# Antibody Fv design against bacterial ferredoxin

Target, a bacterial ferredoxin: MATHFVTLITPEGETRLECSEDLSILDTASAHGLALPAVCRGGACSACVAKQVAGEAPDQSEQSYLSDEEVEAGYVLLCVAYARGECSFETHKTAEYLEQLAAKEV

Starting Fv, numbered sequentially along each chain: VH: EVQLQQSGAELVKPGASVKLSCTSSGFSLLLYTLQWVKQRPEEGLEWIGRINPHIGEAKYDPKFQGKATITVDTSSNTAYLQLNSLTSEDTALYYCTRLDDTEYELYEYWGQGTLVTVSA VL: DIQMTQSPASLSASVGETVTITCRASGNISGSLSWFQQKQGKSPQLLVYSADTLADGVPSRFSGSGSGTQYSLKINSLQPEDFGTYYCQHLNSRPTTFGGGTKLEIK

In silico complex, binder last:
Amino acid sequence: MATHFVTLITPEGETRLECSEDLSILDTASAHGLALPAVCRGGACSACVAKQVAGEAPDQSEQSYLSDEEVEAGYVLLCVAYARGECSFETHKTAEYLEQLAAKEV
Amino acid sequence: EVQLQQSGAELVKPGASVKLSCTSSGFSLLLYTLQWVKQRPEEGLEWIGRINPHIGEAKYDPKFQGKATITVDTSSNTAYLQLNSLTSEDTALYYCTRLDDTEYELYEYWGQGTLVTVSA
Amino acid sequence: DIQMTQSPASLSASVGETVTITCRASGNISGSLSWFQQKQGKSPQLLVYSADTLADGVPSRFSGSGSGTQYSLKINSLQPEDFGTYYCQHLNSRPTTFGGGTKLEIK
């Protein structure tokens, strides 16, 4: 099973995990004792949103909340994101995401 | 407090179309996913589809492709479900629901339901 | 598509008893599972989300558990107001399917 190193930059610090391509980044974090925000766990809300800061874009084809432009800008829903190469994310980005969304609607 | 108010009961003939409405009071629809669910008498719940109002694109269960169209008018905080080519299989109670995540808690609001009766 | 198999389809129990309702998914849903209660003539109400998190205002006698493909809703010390129909729903992928429901009747 292919694995990739994923770095998660949380408000508590930085953690580097080895993620299987078959397990979401959120589930991998949970399996390693790292509690990340999640509510719906199905890509339908913003609770698990992160911002990619480096590396290969993950597969998040099941997400249904972010626009194409937001995905291109680096937003990722970790609950349905699967690593496809080495990558890094800033987690806990719900407030930032919702602020930028509200600003676009002005 | 979010409240979802649905349009009134419909009595329609086979082959016709109907458009149901769901109006949200309180918070704007723009930030939250809205869904439609079907419940036939004495049967369970079936997911029809969802729309995220800020992207405007709806996603459907494949068995409702072509049957259902979900749209939203963000200026009136109203979502719509249009059902086409009605048959007796479409006689059901139709609910709208809204998924709100606030401070990492999930709130799921349900409308009161709209009964659609398809009768010759 | 992920299918949800909910059991039992109906259940009779006395006030004060503890009951368990189960849902099995045809594939891993990674804890993306909600439980709903629907009383006759009413809209469904969310009880549990994320498999094990109680929704706001839900009594602590309700609890959810499970992971992977198998999930349960437990109701401790049944009360008269607990009768109705219970549904599970996964939100892991589209379509987000419901279980077939469990009708809980209190003797």

All structures and binding outcomes here were computed, not measured.

## CDR-H1 and the flanks of the binding site

Step 1 was VH S28T, at a CDR-H1 serine with no persistent target contact. Predicted affinity was essentially unchanged, and the starting Fv remained the parent. The threonine made no lasting contact either, so its extra methyl apparently had nothing to rest against.

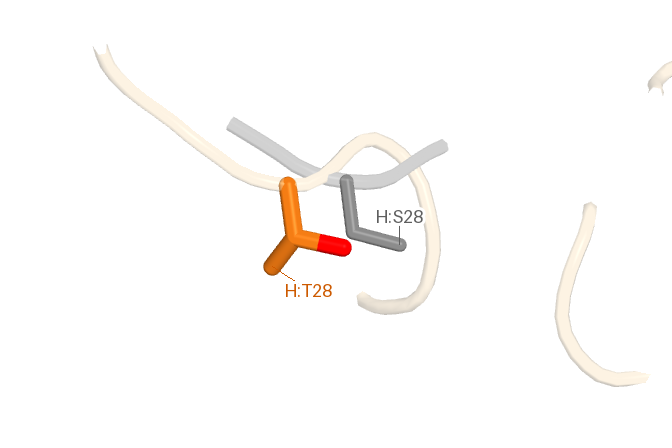
VH S28T, with no target residue near enough to draw; close-ups show old side chains in gray, new ones in orange and target residues in blue. In every panel, a dashed line is a polar contact in that particular model; the text counts only contacts that most of the models share.

Step 2 combined VH R50K with VL L91Y. The arginine had hydrogen-bonded to target S64, while the leucine grazed target C40 and G42. The calculation disfavored the pair, and it was dropped. No reliable pose emerged, so neither lysine's shorter reach nor tyrosine's bulk could be singled out.

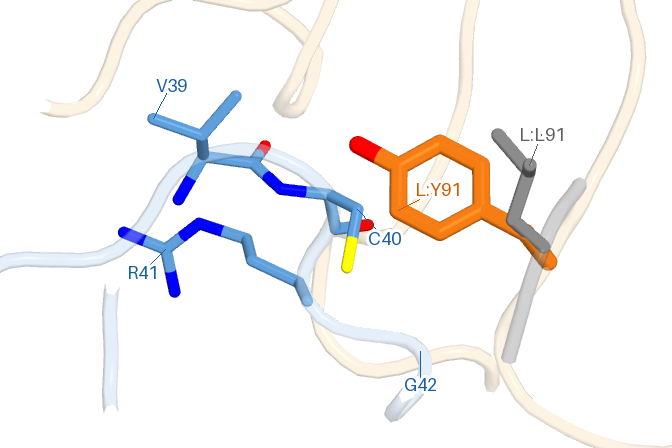
VL L91Y near target V39, C40, R41 and G42, with the variant overlaid on the parent's pose.

## CDR-H3 and the target's P37–A47 loop

Step 3, VH D101N, replaced an aspartate that lay against target V39 and C45 and hydrogen-bonded to S46 and the A47 backbone. Predicted affinity rose sharply, and the variant became the parent. The asparagine kept the C45 contact and formed a backbone-to-backbone bond with A47. VH E103 gained target P37, while VH Y104 left target A47 and T94. A neutral amide probably suited this uncharged patch because it costs less to bury than a carboxylate.

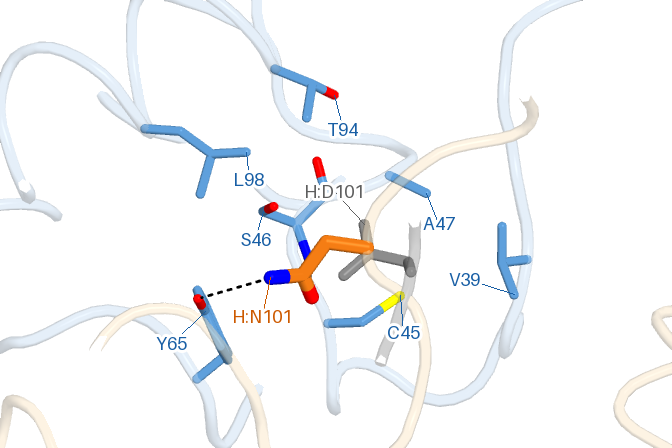
VH D101N among target V39, C45, S46, A47 and Y65.

In step 4, VH E103D was paired with VL Y49R. The glutamate had rested on target P37 and bonded to the A38 backbone, and the framework tyrosine had covered target V39. The variant was expected to be a much weaker binder and was discarded. Its pose was uncertain, but shortening one side chain and placing a charge against a valine could each have hurt.

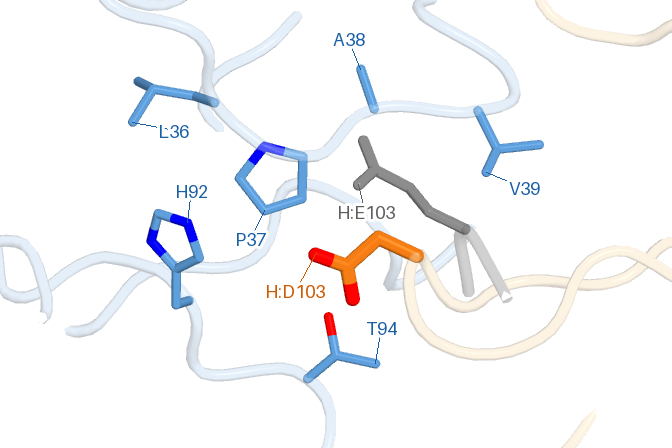
VH E103D near target P37, A38, V39, H92 and T94.

## Around target S64, Y65 and the C-terminal helix

Step 5 introduced VH R50G and VL G31N, replacing the arginine bonded to target S64 and a glycine that brushed target R41. This was strongly disfavored by the calculation, so the parent stayed. VH G50 made no lasting contact, although VL N31 lay against target R41 and VH S28 bonded to target E105. Glycine may have left a cavity or loosened CDR-H2, but the two mutations were not tested separately.

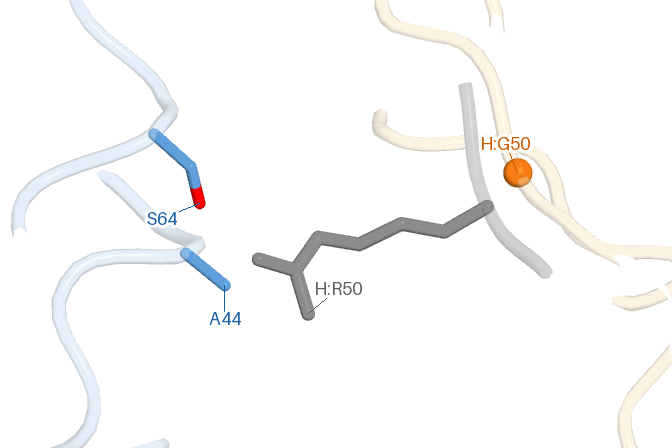
VH R50G beside target A44 and S64.

Step 6 was VH R50M/H54G. Besides the arginine's bond to target S64, it involved a histidine that sat against target Y65 and L101 and bonded to Y97 and the Y65 backbone. Predicted affinity fell steeply, and neither mutation was kept. No dependable pose was found; losing the well-connected histidine ring was a plausible cause, though methionine may have contributed.

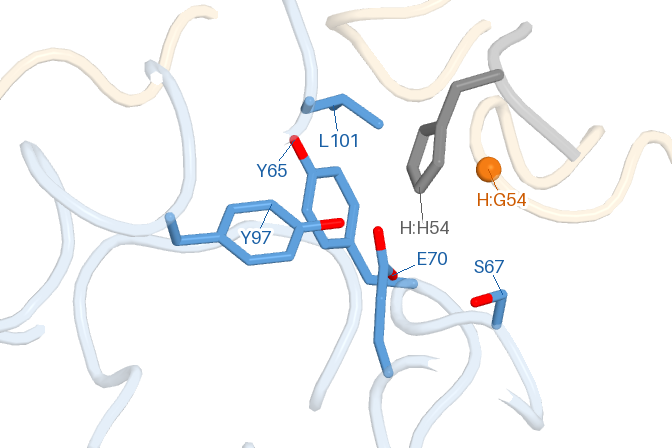
VH H54G near target Y65, S67, E70, Y97 and L101.

Step 7, VH L30Y, enlarged a CDR-H1 residue that had touched only target E105. The calculation favored it, and it was carried forward. The tyrosine spanned target L101 and E105, and VH S28 gained a bond to E105, while VH H54 lost its bond to target Y97. The broad ring likely covered more of the C-terminal helix than leucine could.

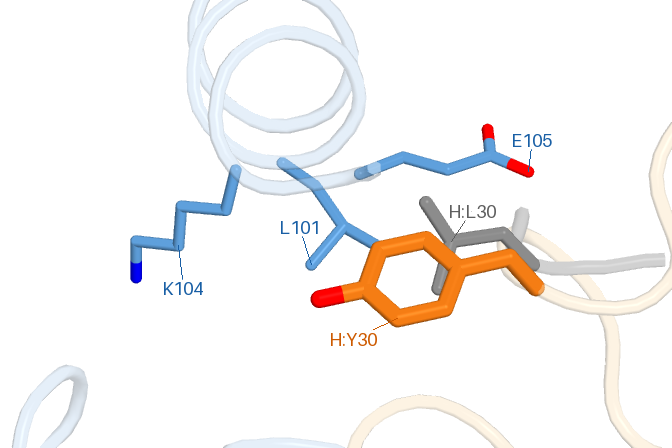
VH L30Y alongside target L101, K104 and E105.

Next door, step 8 tested VH L31I. The leucine had contacted target L101 and A102, with its backbone bonded to target Y65. A weaker binder was predicted, so leucine stayed. Isoleucine retained Y65 and L101 but missed A102, and the return of the VH H54 bond to target Y97 did not compensate. Branching closer to the backbone probably fitted the helix less well.

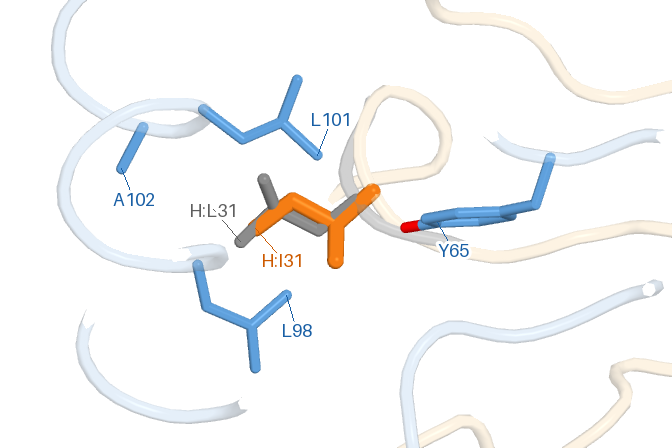
VH L31I with target Y65, L98, L101 and A102.

## CDR-H3 and the VL loops at target V39 and R41

Step 9, VH D100E/Y104D, changed two CDR-H3 residues that had no persistent target contact in the parent. Predicted affinity rose, and both mutations were adopted. VH E100 still stayed clear of the target, and VH D104 only skimmed target V39. The contacts did not explain the gain.

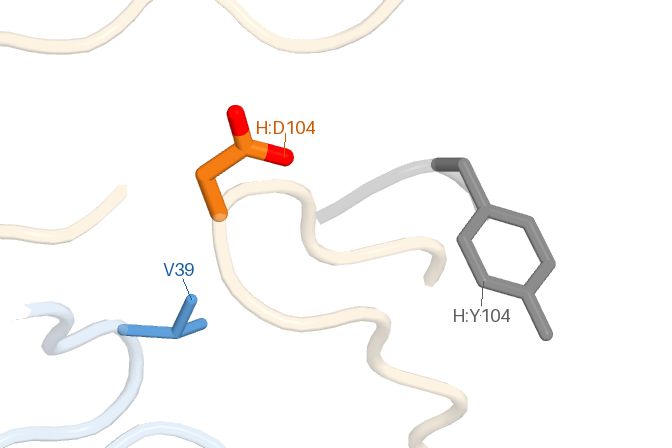
VH Y104D near target V39, with the old binder overlaid on the new pose.

Step 10 tried VL G31V at the glycine that brushed target R41. The calculation showed no real preference, and the parent was retained. Valine settled against R41, and VL R94 bonded to the target E62 backbone. There was evidently room for a small side chain, but little to gain from it alone.

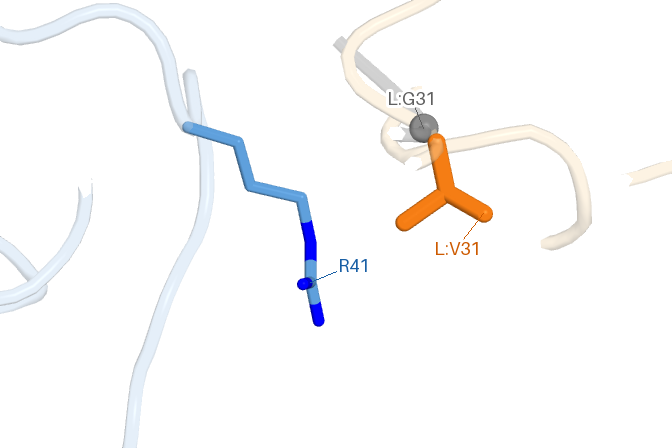
VL G31V next to target R41.

Step 11, VL N92S, shortened a CDR-L3 residue in light contact with target R41 and G42. Predicted affinity held about level, and the mutation was set aside. Serine grazed only G42, suggesting that the amide had contributed little.

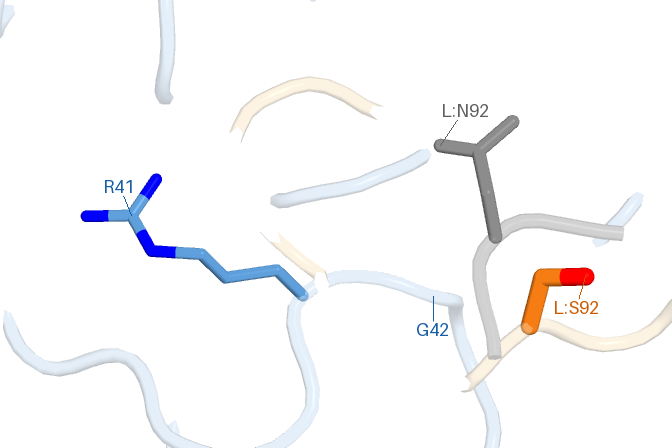
VL N92S near target R41 and G42.

Step 12 combined VH N101R/L106V with VL Y49I. The asparagine had contacted target C45 and bonded to S46, while the other two residues lay against target V39. The variant was expected to bind far more weakly and was rejected. All three new side chains touched V39, but the arginine had traded C45 and S46 for P37 and V39, and VH E103 lost target P37 and T94. New bonds from VL S93 to the target G42 and E62 backbones did not make up for this. Arginine may have been too large for the asparagine's site, though its effect was not isolated.

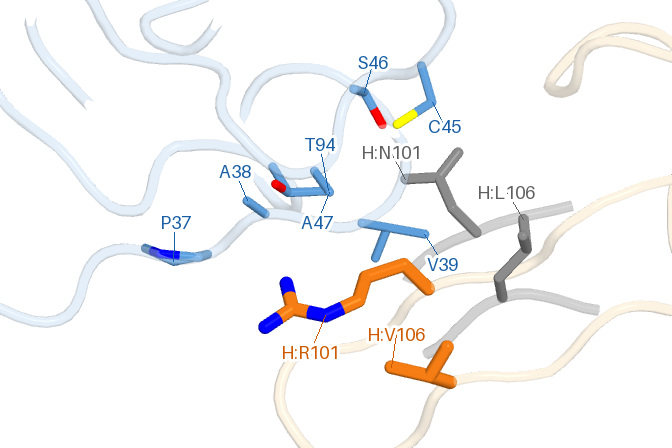
VH N101R/L106V with target P37, V39, C45, S46 and A47.

## CDR-H2 and the surrounding loops

Step 13, VH L29I/P53T, altered a residue in each of CDR-H1 and CDR-H2, neither in regular contact with the target. Predicted affinity fell, and the parent stood. The replacements also stayed off the target, and VH H54 regained its bond to target Y97. Contacts offered no explanation, although the original residues may have supported the loop shapes.

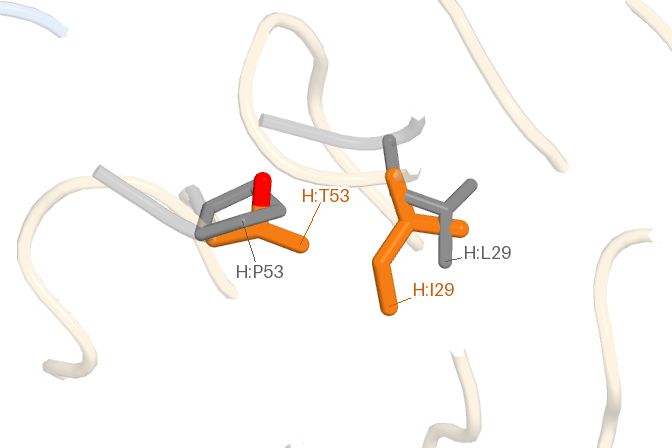
VH L29I/P53T, with no target residue close enough to show.

In step 14, VH H54N replaced the histidine that rested on target Y65 and L101 and bonded to the Y65 backbone. The calculation heavily disfavored it, and histidine was kept. Asparagine still touched L101 and bonded to target E70, but lost both Y65 interactions. VH N52 shifted its bond from the target S64 backbone to that of Y65. Together with step 6, this suggested that the ring's fit against Y65 mattered more than a polar contact nearby.

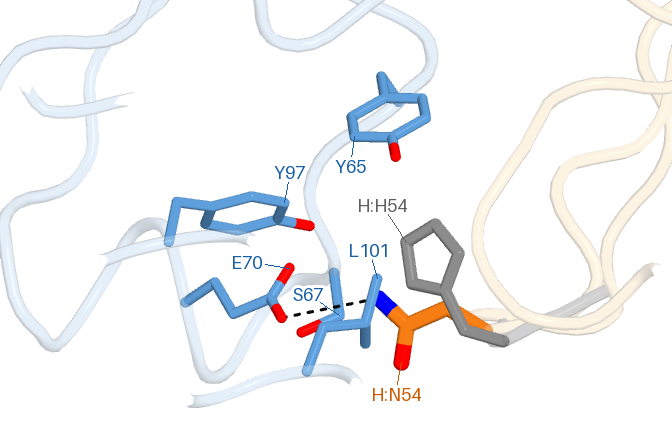
VH H54N among target Y65, S67, E70, Y97 and L101.

Step 15 was VH I55R, at an isoleucine lying against target S67. Expected binding strength hardly moved, so the parent was unchanged. Arginine contacted target S64 and bonded to the L66 backbone; VH H54 bonded to target Y97, and VL S93 to the target G42 and E62 backbones. The cost of desolvating and ordering a long charged side chain may have offset these additions.

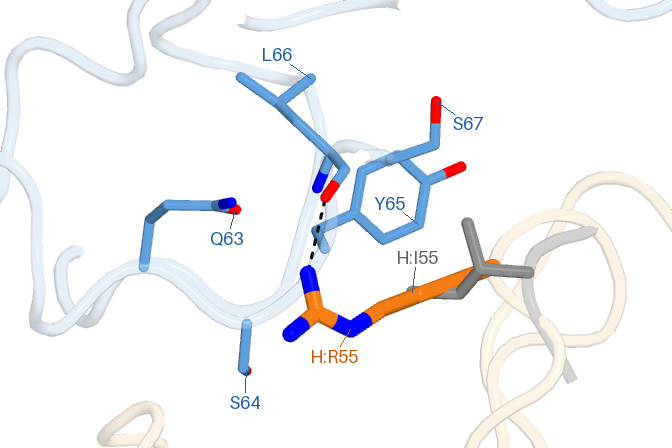
VH I55R along target Q63 to S67.

Step 16 joined VH N52P to VL G31V/N92S. VH N52 had bonded to the target S64 backbone and leaned on Y65; the VL residues had lightly touched target R41 and, for N92, G42. A stronger binder was predicted, and it became the parent. Proline kept the Y65 contact, valine lay against R41, and serine skimmed R41, G42 and V80. VH R50 also gained target A44, while VH H54 and VL S32 bonded to target Y97 and the R41 backbone, respectively. Since each VL mutation had been neutral alone, proline may have helped by stiffening CDR-H2, or the three may have acted together.

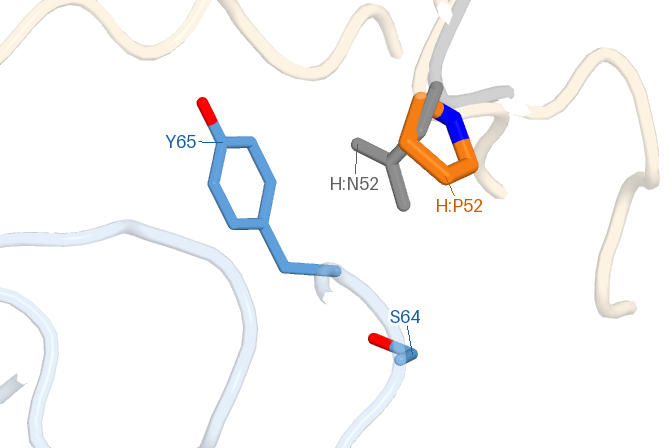
VH N52P beside target S64 and Y65.

Step 17 paired VH R50S with VL S93H. The arginine had contacted target A44 and bonded to S64, while the serine just reached target E62. Predicted affinity stayed much the same, and the pair was not adopted. VH S50 had no lasting contact, and VL H93 only grazed E62. VL R94 moved its bond from target E62 to S64, VL L91 gained target C40, and VL S32 lost its R41 backbone bond. VL may thus have compensated for the arginine, which was dispensable in this setting.

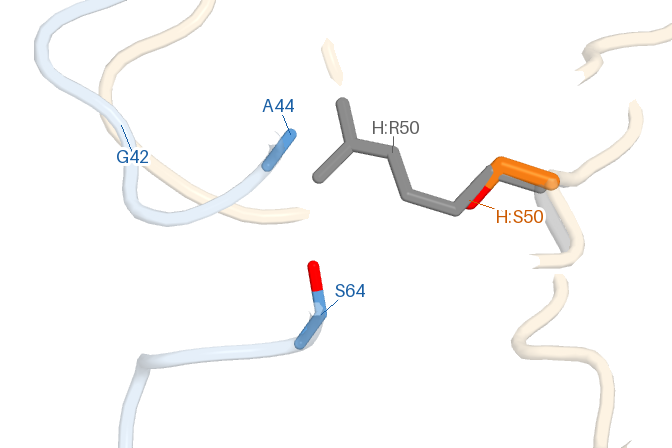
VH R50S near target G42, A44 and S64.

Step 18 combined VH S28T with VL P95A. The serine by now bonded to target E105, whereas the proline had no regular target contact. The pair was favored by the calculation and kept. Threonine both bonded to and rested against E105, a partner it had lacked in step 1. Alanine stayed off the target, but VL L91 gained target C40 and G42, and VL S93 bonded to target E62. Bonds from VH R50, VH H54 and VL S32 to target S64, Y97 and R41, respectively, were lost. Better helix contact, a relaxed CDR-L3 or both could have been responsible.

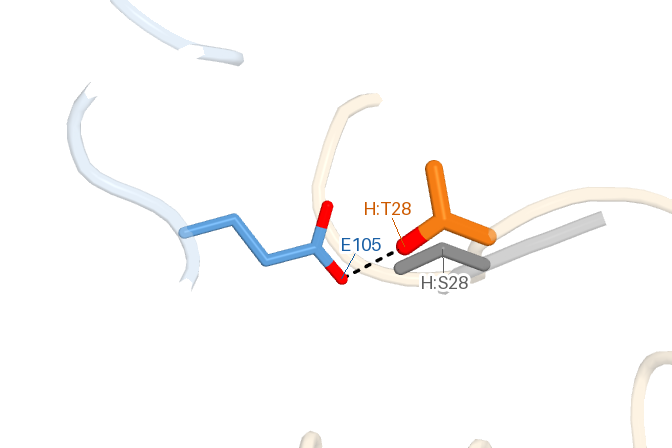
VH S28T beside target E105.

## The resulting interface

The best design came from step 18 and carried VH S28T/L30Y/N52P/D100E/D101N/Y104D and VL G31V/N92S/P95A. It had a confidently modelled interface and was expected to be a much stronger binder than the starting Fv.

Final sequence: VH: EVQLQQSGAELVKPGASVKLSCTSSGFTLYLYTLQWVKQRPEEGLEWIGRIPPHIGEAKYDPKFQGKATITVDTSSNTAYLQLNSLTSEDTALYYCTRLENTEDELYEYWGQGTLVTVSA VL: DIQMTQSPASLSASVGETVTITCRASGNISVSLSWFQQKQGKSPQLLVYSADTLADGVPSRFSGSGSGTQYSLKINSLQPEDFGTYYCQHLSSRATTFGGGTKLEIK

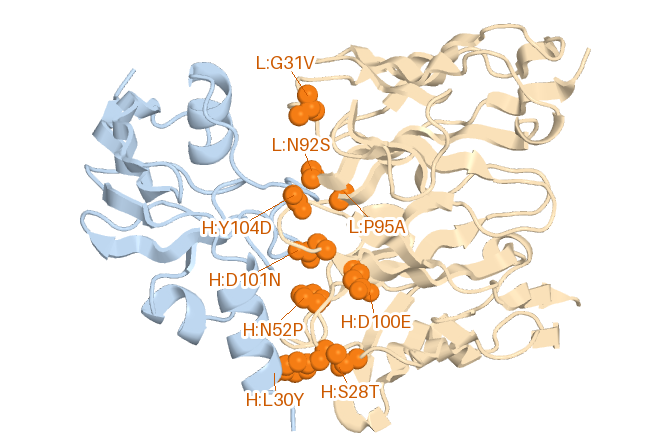
The final complex, with the target in pale blue, the binder in pale orange and side chains that differ from the start as orange spheres.

The predictions favored covering three parts of this ferredoxin. At target C45 and S46, they preferred a compact neutral amide, VH N101, over aspartate. At target Y65, they favored the hydrogen-bonding ring of VH H54 over asparagine. Along the C-terminal helix, they favored aromatic VH Y30 and leucine rather than isoleucine at VH 31, with the hydroxyl of VH T28 reaching target E105.

Around these sites, the favored models kept hydrophobic VH L106 on target V39, the long VH E103 on target P37, and VL V31, S32 and L91 against target C40–G42, although their individual contributions were not established. Combinations that put arginine at VH 101 or VL 49, or glycine at VH 50 or 54, were strongly disfavored and would be best avoided. Extra peripheral hydrogen bonds did not reliably raise predicted affinity, and even residues away from the target could shift it in either direction.